Antibody Fv variants against Immunity protein 50

Target, Immunity protein 50 from Sphingobacteriaceae: MENMTIISLDDISADYLRLNIESDNKPSGAIDFISEKINFNIIGPSFFKGMVPIRNIDLEFKDGKLIFIFDSKKKLSFDCSLEGFEKVSTHIKAYGNPSNK

Starting Fv, heavy chain (HC) and light chain (LC): VH: EVQLVESGGGLVQPGGSLRLSCAASGFTDTSNVDNWVRQAPGKGLEWVGEIRRTSHSETTHYAESVKGRFTISRDDSKNSLYLQMNSLKTEDTAVYYCARQTWEELPMSRYVSNLGPWGQGTTVTVSS VL: DIVMTQTPLSLSVTPGQPASISCKSSQSLVDILGKDDLNWVLQKPGQSPQRLIYEASNRDSGVPDRFSGSGSGTDFTLKISRVEAEDVGVYYCMQDLDTLTFGQGTKLEIK

The two are predicted to dock like this:
């Protein structure tokens, strides 16, 4: 199975983190964490494009992979460094959980 | 070996209650979703309901035809799924299957939760 | 609940001829990633159901290329370009967008 890899992360602004994606050493799009939303713009045979609230996604980091889980029924998996996951986690902590009372 | 075995079926009068059990064994990769599906004699497949688990919650959902009368639960220590059926009607006569959704890997590192494997079923007959 | 409606409910087809099954949903099946969460499933006599098509148009592994799915949103079609004897059984469309529901089934027979 072809793996997709998060090869770099860009801190665009305080609330905007971009994850750059490759497959077979070719650029394959990006995942953008923008405030409380995630925008997927992934290019290739299994093209994915869409914007979803962070609260609608479960995230896992396991065996060097960042895993996005939708509705308990769909996963997207990306090879990712621990440092990459830590940046994503920081963003989610800052913007992903609405203040509750 | 992966196996699902349903039990608890039988003959019951309208208005009665029955509890079905589904014992799972041999699973090493599990989805977070288990289902009950039924098939009335000579009819098609009908989804009855599901139990979903996320890292934060466990929720259940039911077909409109059984909502309020049927309750799904799960006991992870026994690796078992249950269907409590109350206020049974003749329309509930069917073979009842439990079916586990399992993760299936798709191209580009996607995974979907697919319905199956299936048990062999247990028969519920509701008649006077 | 999302209601799935299949037509026809029964097909009798001469071997080698095409078959077409329609499925309509009561609401859009497009998920948050822009994919149609519509599956086609075949239950052969005495067997567990098996998936043929996922995401409206993608053939599952091992499914012959004479099977094709099309459509989007609420209207979907399964086509078999040349029906063979082994294709006999009941075909269901099934949505898995929110919960999971089946169409009524289409029984395919060889005449």
């Amino acid at each position: 199975m072809e793996n997709m890899t998060i090869i770099s992360l860009d801190d665009i602004s305080a609330d905007y983190l971009r994850l750059n994606i490759e497959s077979d050493n070719k650029p394959s799009g990006a995942i953008d964490f923008i405030s409380e939303k995630i925008n997927f713009n992934i290019i290739g045979p299994s093209f994915f494009k869409g914007m979803v609230p962070i609260r609608n996604i479960d995230l896992e980091f396991k065996d060097g992979k960042l895993i996005f889980i939708f509705d308990s029924k769909k996963k997207l998996s990306f090879d990712c460094s621990l440092e990459g996951f830590e940046k994503v986690s920081t963003h989610i902590k800052a913007y992903g959980n609405p203040s509750n009372k | 070996e992966v196996q699902l075995v349903e039990s608890g079926g039988g003959l019951v009068q309208p208005g009665g209650s029955l509890r079905l059990s589904c014992a799972a064994s041999g699973f090493t990769d599990t989805s977070n979703v288990d289902n009950w599906v039924r098939q009335a004699p000579g009819k098609g497949l009908e989804w009855v309901g599901e139990i979903r688990r996320t890292s934060h919650s466990e929720t259940t959902h039911y077909a409109e035809s059984v909502k309020g009368r049927f309750t799904i639960s799960r006991d992870d220590s026994k690796n078992s799924l249950y269907l409590q059926m109350n206020s049974l009607k003749t329309e509930d006569t069917a073979v009842y299957y439990c079916a586990r959704q399992t993760w299936e890997e798709l191209p580009m590192s996607r995974y979907v939760s697919n319905l199956g494997p299936w048990g062999q079923g247990t028969t519920v007959t509701v008649s006077s | 609940d999302i209601v799935m409606t299949q037509t026809p409910l029964s097909l009798s087809v001469t071997p080698g001829q095409p078959a077409s099954i329609s499925c309509k949903s009561s609401q859009s099946l497009v998920d948050i990633l822009g994919k149609d969460d519509l599956n086609w499933v075949l239950q052969k006599p005495g067997q567990s159901p098996q998936r043929l098509i996922y995401e409206a148009s993608n053939r599952d592994s091992g499914v012959p290329d004479r099977f094709s799915g099309s459509g989007s949103g609420t209207d979907f079609t399964l086509k078999i370009s040349r029906v063979e004897a082994e294709d006999v059984g009941v075909y269901y469309c099934m949505q898995d967008l929110d919960t999971l529901t089946f169409g009524q089934g289409t029984k395919l027979e060889i005449k």

The site centred on target residues Phe70 to Ser77, a stretch of strand and loop containing Lys73, Lys74 and Lys75. HC CDR-H3 ran along it and reached the target's N-terminus, while LC CDR-L1 faced target Phe48, Phe70, Lys74 and Leu76. All structures and effects on binding were computed by a predictive model, not measured.

Each candidate carried one swap and was compared with the template, the best design up to that point. Antibody residues are marked HC or LC and numbered sequentially along each chain; unmarked residues belong to the target.

HC E105V scored level with the template and was not kept. The CDR-H3 glutamate had rested against Met1, whereas valine found no stable partner. New packing of HC Met108 on Glu2 and HC Val112 on Lys74 may have offset that loss.

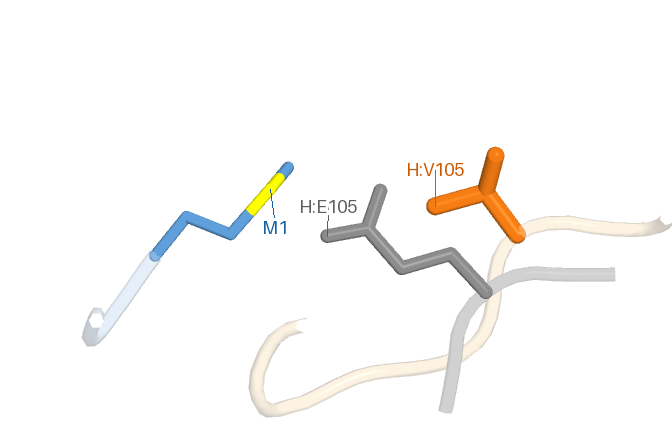
HC E105V beside target Met1, with the old side chain in gray, the new one in orange and the target in blue. The close-ups each come from a single predicted structure, whose polar contacts are dashed; the description keeps to bonds found in a majority of the models.

LC L33E gave a predicted loss. The CDR-L1 leucine had sat against Phe48, Phe70 and Leu76, and with glutamate the model could not place the antibody reliably. Burying a carboxylate in this hydrophobic patch was probably costly.

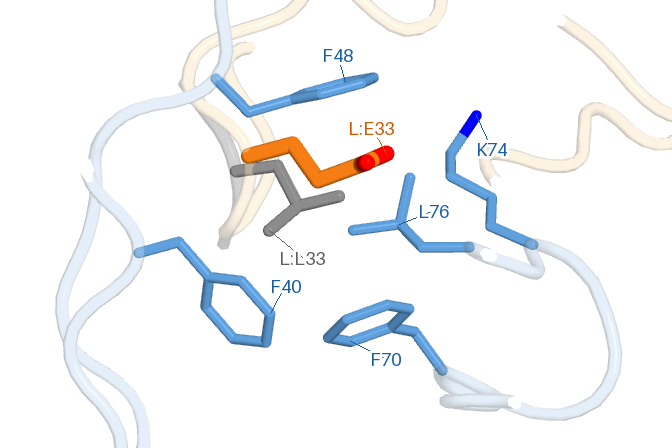
LC L33E overlaid on the template's pose, with target Phe48, Phe70 and Leu76.

LC L33V also scored below the template, and no dependable binding mode emerged. Valine is hydrophobic but one carbon shorter than leucine, which suggested that the patch required reach as well as nonpolar character.

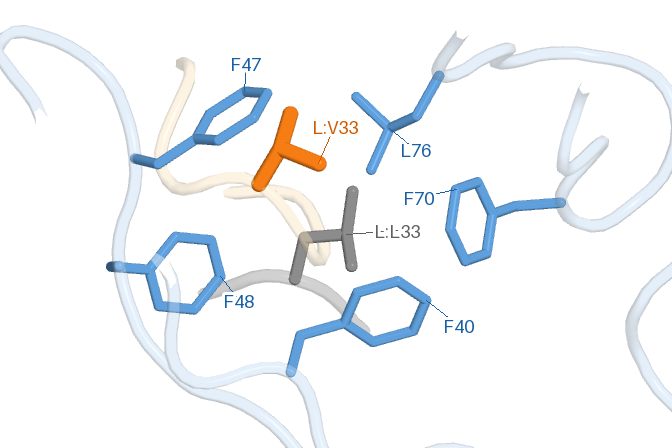
LC L33V with target Phe48, Phe70 and Leu76.

HC S55L left predicted affinity essentially unchanged, and the template stayed. The CDR-H2 serine had only grazed Asp58, while the leucine hydrogen-bonded to it through the backbone. Neither this bond nor added packing by HC Met108 and HC Val112 brought a net benefit.

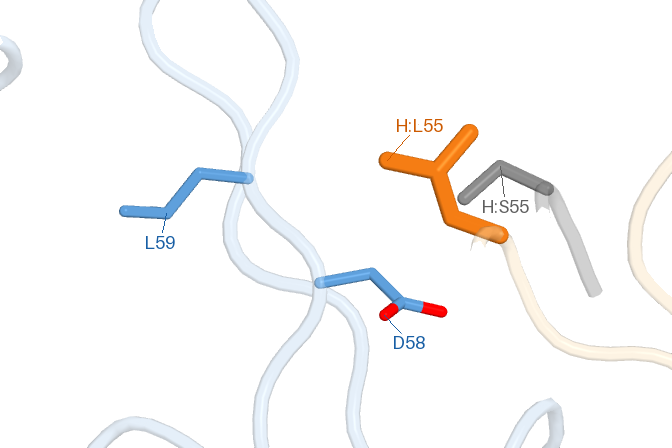
HC S55L near target Asp58 and Leu59.

With LC D37E, predicted affinity decreased. The CDR-L1 aspartate had formed a salt bridge with Lys74, but the glutamate candidate yielded no well-defined complex. Because the charge was preserved, the extra methylene probably disturbed the geometry of the pair.

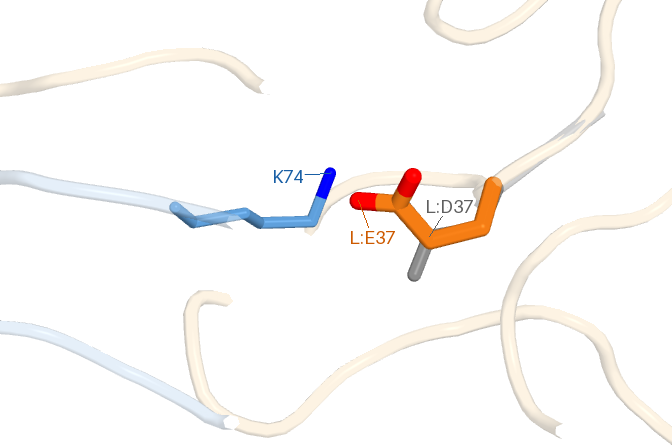
LC D37E overlaid on the template's pose, with target Lys74.

HC R110L was less likely to bind, by the model. The CDR-H3 arginine had leaned on Leu76, and its replacement left the antibody's position uncertain. Leucine could in principle supply such packing, so the contact alone did not explain the result.

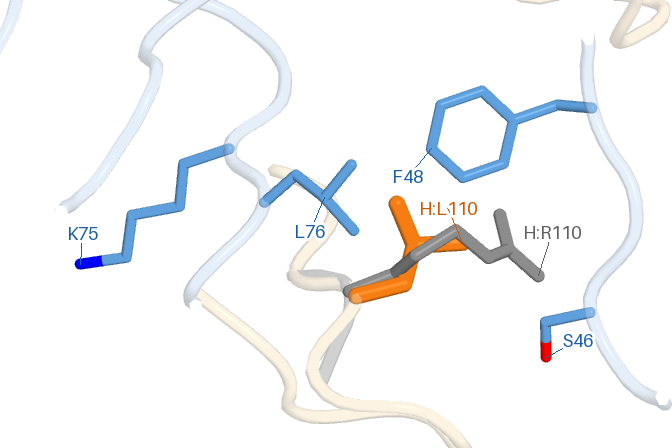
HC R110L with target Ser46, Phe48, Lys75 and Leu76.

LC D37K scored below the template. The swap put a positive charge where aspartate had paired with Lys74, and no reliable complex was obtained. Loss of the salt bridge, compounded by repulsion, was the likely cause.

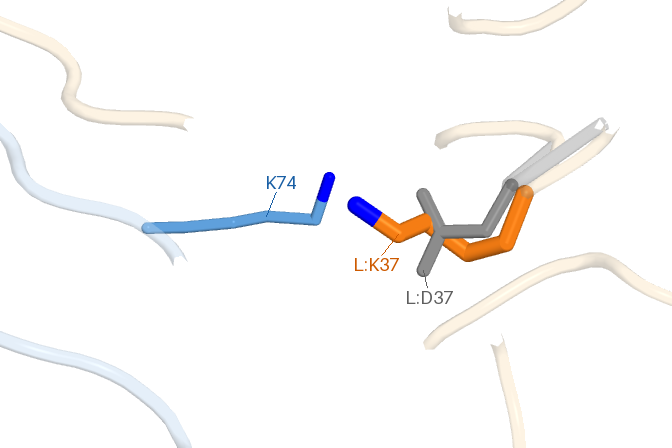
LC D37K overlaid on the template's pose, with target Lys74.

HC S109G produced a large predicted gain and became the template. Glycine gave up the serine's packing against Ser77 but kept the main-chain hydrogen bond with it, and added a backbone bond to Asn3. HC Met108 gained contact with Glu2 and Asn3, and HC Gln101 bonded to the Ser72 backbone, although HC Tyr111 lost its main-chain bond with Lys75. Glycine's small size and conformational freedom may have let CDR-H3 settle between the strand and the N-terminus.

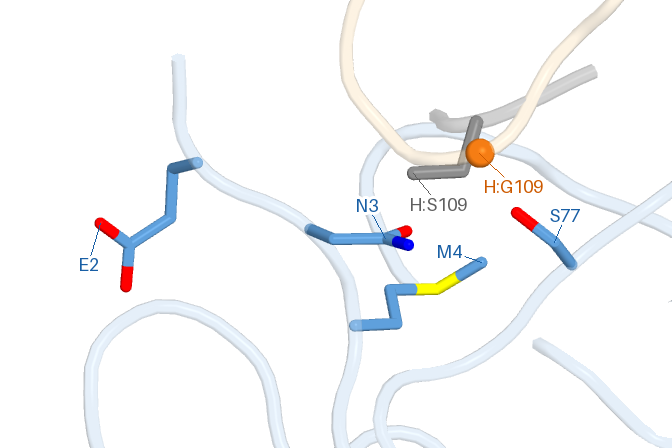
HC S109G with target Glu2, Asn3, Met4 and Ser77.

HC Y111K scored far below the new template. The CDR-H3 tyrosine had lain across Lys75, Leu76 and Ser77 and hydrogen-bonded to Ser77; with lysine, the model reached no trustworthy arrangement. The swap removed a broad aromatic surface and probably brought a like charge near Lys75.

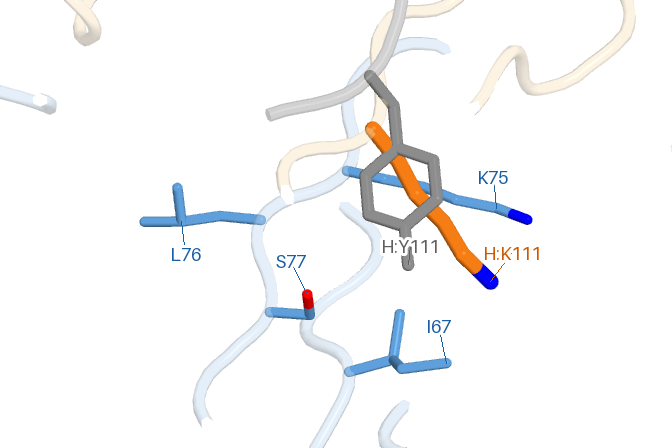
HC Y111K overlaid on the template's pose, with target Ile67, Lys75, Leu76 and Ser77.

LC L33F increased predicted affinity and was carried forward. In the template, leucine had touched Phe48, Phe70 and Lys74. Phenylalanine retained all three and extended to Lys75 and Leu76, while neighbouring LC Ile32 picked up Lys74 and HC Arg110 lost contact with Ser46. Taken with the glutamate and valine results, this suggested that a large nonpolar side chain filled the aromatic patch best.

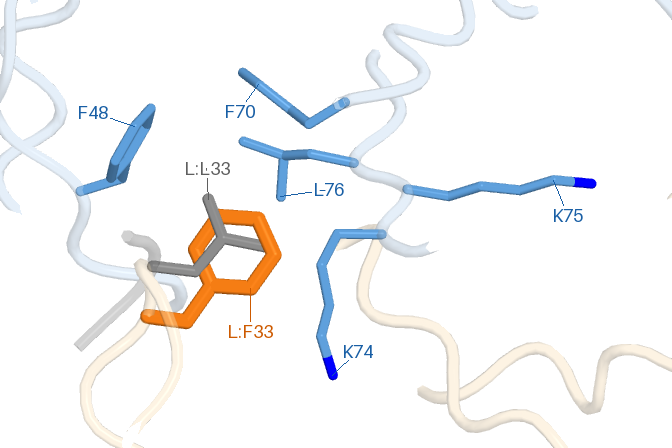
LC L33F with target Phe48, Phe70, Lys74, Lys75 and Leu76.

LC D37W caused a large predicted loss. Tryptophan could not replace the salt bridge to Lys74, and the complex was no longer modelled with confidence. With a longer acid, a base and a bulky aromatic all disfavoured, the position appeared to need both the charge and the short length of aspartate.

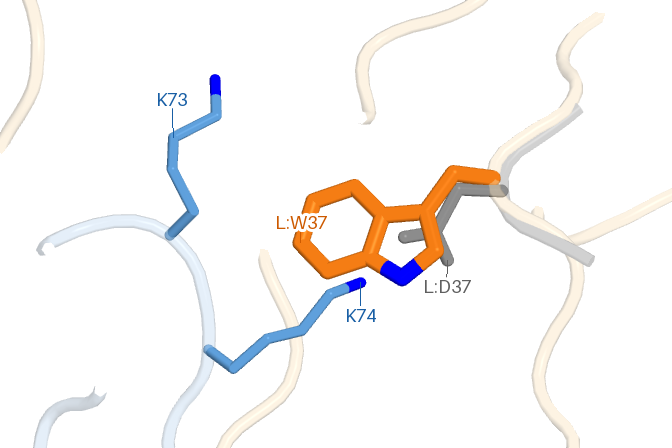
LC D37W overlaid on the template's pose, with target Lys73 and Lys74.

For HC E105W, predicted affinity fell sharply. By this stage the glutamate formed a salt bridge with Lys65 as well as touching Met1, whereas tryptophan merely brushed Asn3. HC Met108 lost its contacts with Asn3 and Ser46, although HC Tyr111 regained its main-chain bond with Lys75. Valine had been tolerated in a template lacking the salt bridge, so the penalty may have reflected the lost ion pair, the indole's bulk, or both.

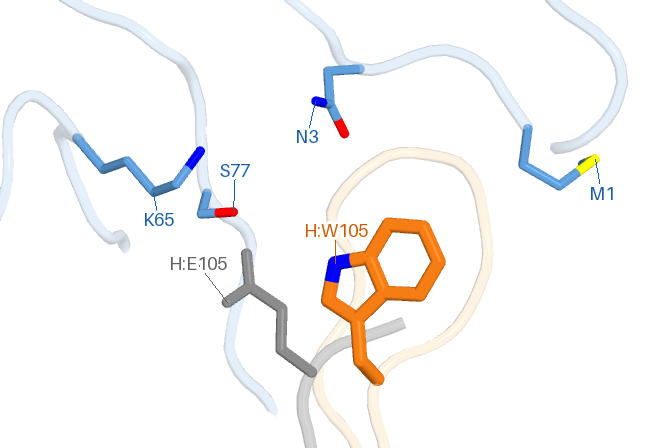
HC E105W with target Met1, Asn3, Lys65 and Ser77.

HC H56S made binding less likely, by the model. The CDR-H2 histidine had hydrogen-bonded to Asp58, while serine made only glancing contact with Ser99 and Lys101. Serine was probably too short to keep the bond, and CDR-H3 also lost contacts with Met1, Asn3 and Ser46.

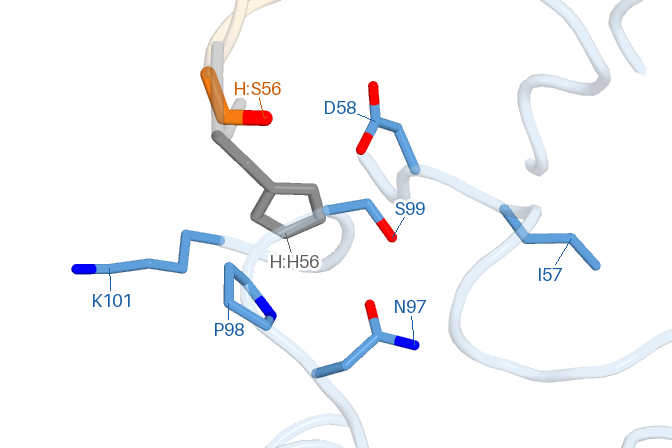
HC H56S with target Ile57, Asp58, Ser99 and Lys101.

HC W103R scored below the template. The CDR-H3 tryptophan had covered Lys73, Lys74 and Lys75. Arginine hydrogen-bonded to the backbones of Ser72 and Lys73, but lost the Lys74 packing and placed its charge close to Lys75. Those costs apparently outweighed the new bonds.

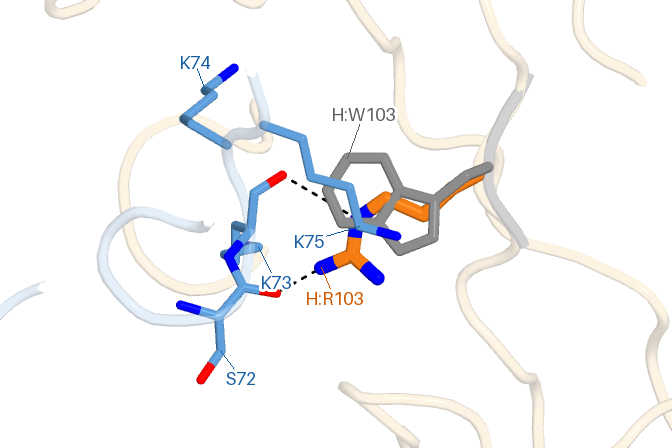
HC W103R with target Ser72, Lys73, Lys74 and Lys75.

HC W103F gave a predicted gain and became the template. Phenylalanine lay against the same lysines as tryptophan, and HC His56 gained contact with Arg55. An uncharged ring can rest on the aliphatic part of lysine without repulsion. The smaller ring may have fitted more easily, though its unchanged contacts did not establish why it was preferred.

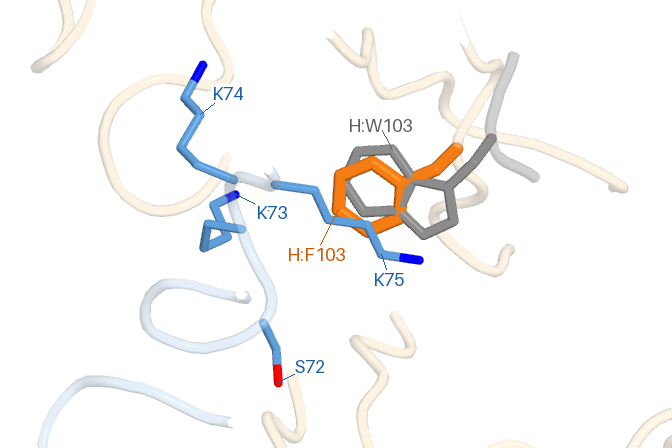
HC W103F with target Ser72, Lys73, Lys74 and Lys75.

LC D96S scored about the same as the template and was not adopted. Both residues at this CDR-L3 position hydrogen-bonded to Lys73 through the backbone, which probably made the carboxylate dispensable.

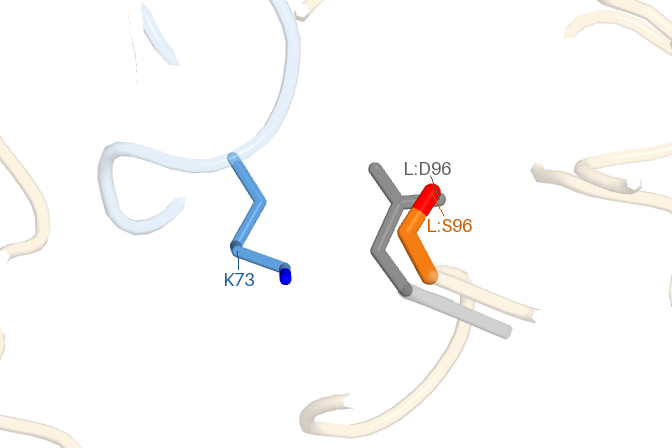
LC D96S beside target Lys73.

HC M108N lowered predicted affinity. The CDR-H3 methionine had nestled against Glu2, Asn3 and Pro45, with backbone hydrogen bonds to Glu2 and Ser46. Asparagine kept the Pro45 and Ser46 contacts and made a backbone bond to Asn3, but let go of Glu2. HC Pro107 also parted from Met1, and HC His56 from Arg55. A short polar side chain seemed less able to hold the target's N-terminus.

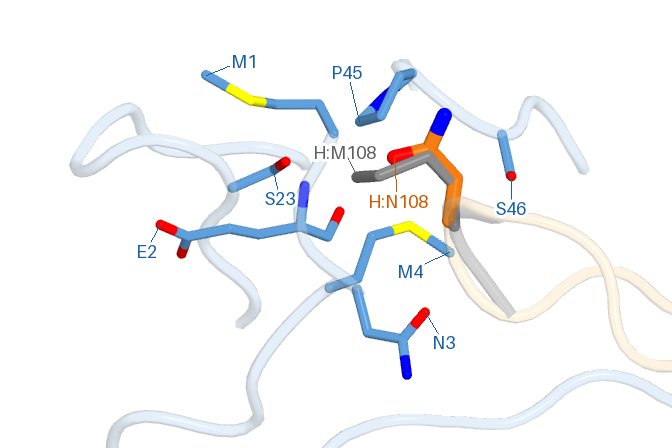
HC M108N with target Met1, Glu2, Asn3, Pro45 and Ser46.

HC M108V was likewise a predicted loss. Valine retained Pro45 and Ser46 and touched Met4, but lost Glu2 and Asn3. Hydrophobicity alone thus appeared insufficient, and both swaps pointed to the value of methionine's length and flexibility.

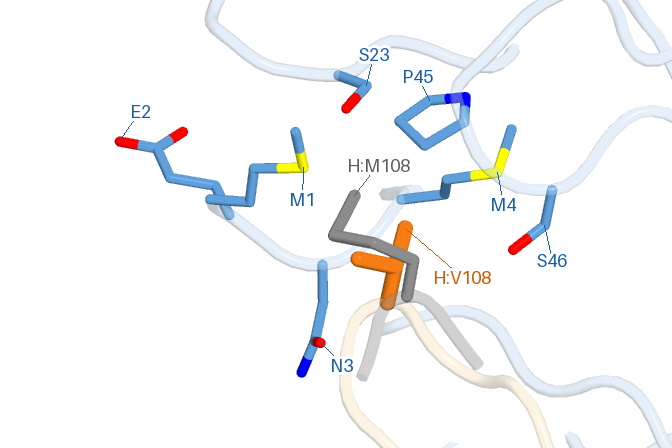
HC M108V with target Glu2, Asn3, Met4, Pro45 and Ser46.

The best design carried HC W103F + HC S109G + LC L33F. It scored far above the starting Fv, and its interface was predicted with confidence.

Final sequence: VH: EVQLVESGGGLVQPGGSLRLSCAASGFTDTSNVDNWVRQAPGKGLEWVGEIRRTSHSETTHYAESVKGRFTISRDDSKNSLYLQMNSLKTEDTAVYYCARQTFEELPMGRYVSNLGPWGQGTTVTVSS VL: DIVMTQTPLSLSVTPGQPASISCKSSQSLVDIFGKDDLNWVLQKPGQSPQRLIYEASNRDSGVPDRFSGSGSGTDFTLKISRVEAEDVGVYYCMQDLDTLTFGQGTKLEIK

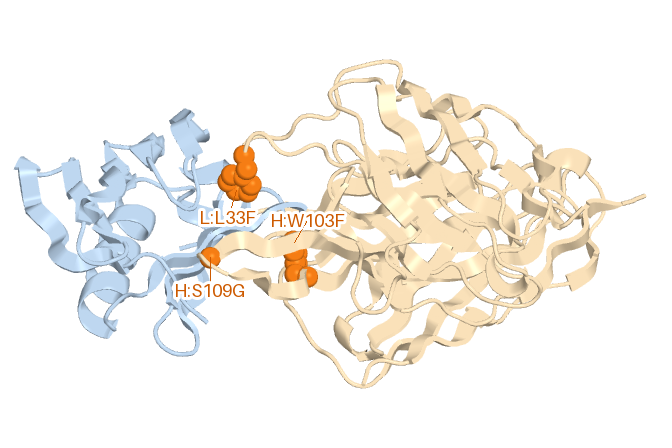
The final complex, with the target in pale blue, the antibody in pale orange and the side chains that differ from the start as orange spheres.

Overall, the predictions favoured a binder that met the target's lysine-rich strand with aromatic rings and a precisely placed acid. This meant phenylalanine at HC 103, tyrosine at HC 111 and aspartate at LC 37, which shared Lys74 with LC Asp31. The patch formed by Phe48, Phe70 and Leu76 was best served by phenylalanine at LC 33. Near the target's N-terminus, the model preferred glycine at HC 109 and a long, flexible methionine at HC 108. It also favoured retaining HC Arg110 and HC His56, with HC Glu105 available to pair with Lys65.

The predictions argued against new positive charge beside the lysines, a charged or shorter residue at LC 33, shorter side chains at HC 56 or HC 108, tryptophan at HC 105, and even a conservative swap at LC 37. The swaps at HC 55 and LC 96, where the new residues bonded through the backbone, made little predicted difference.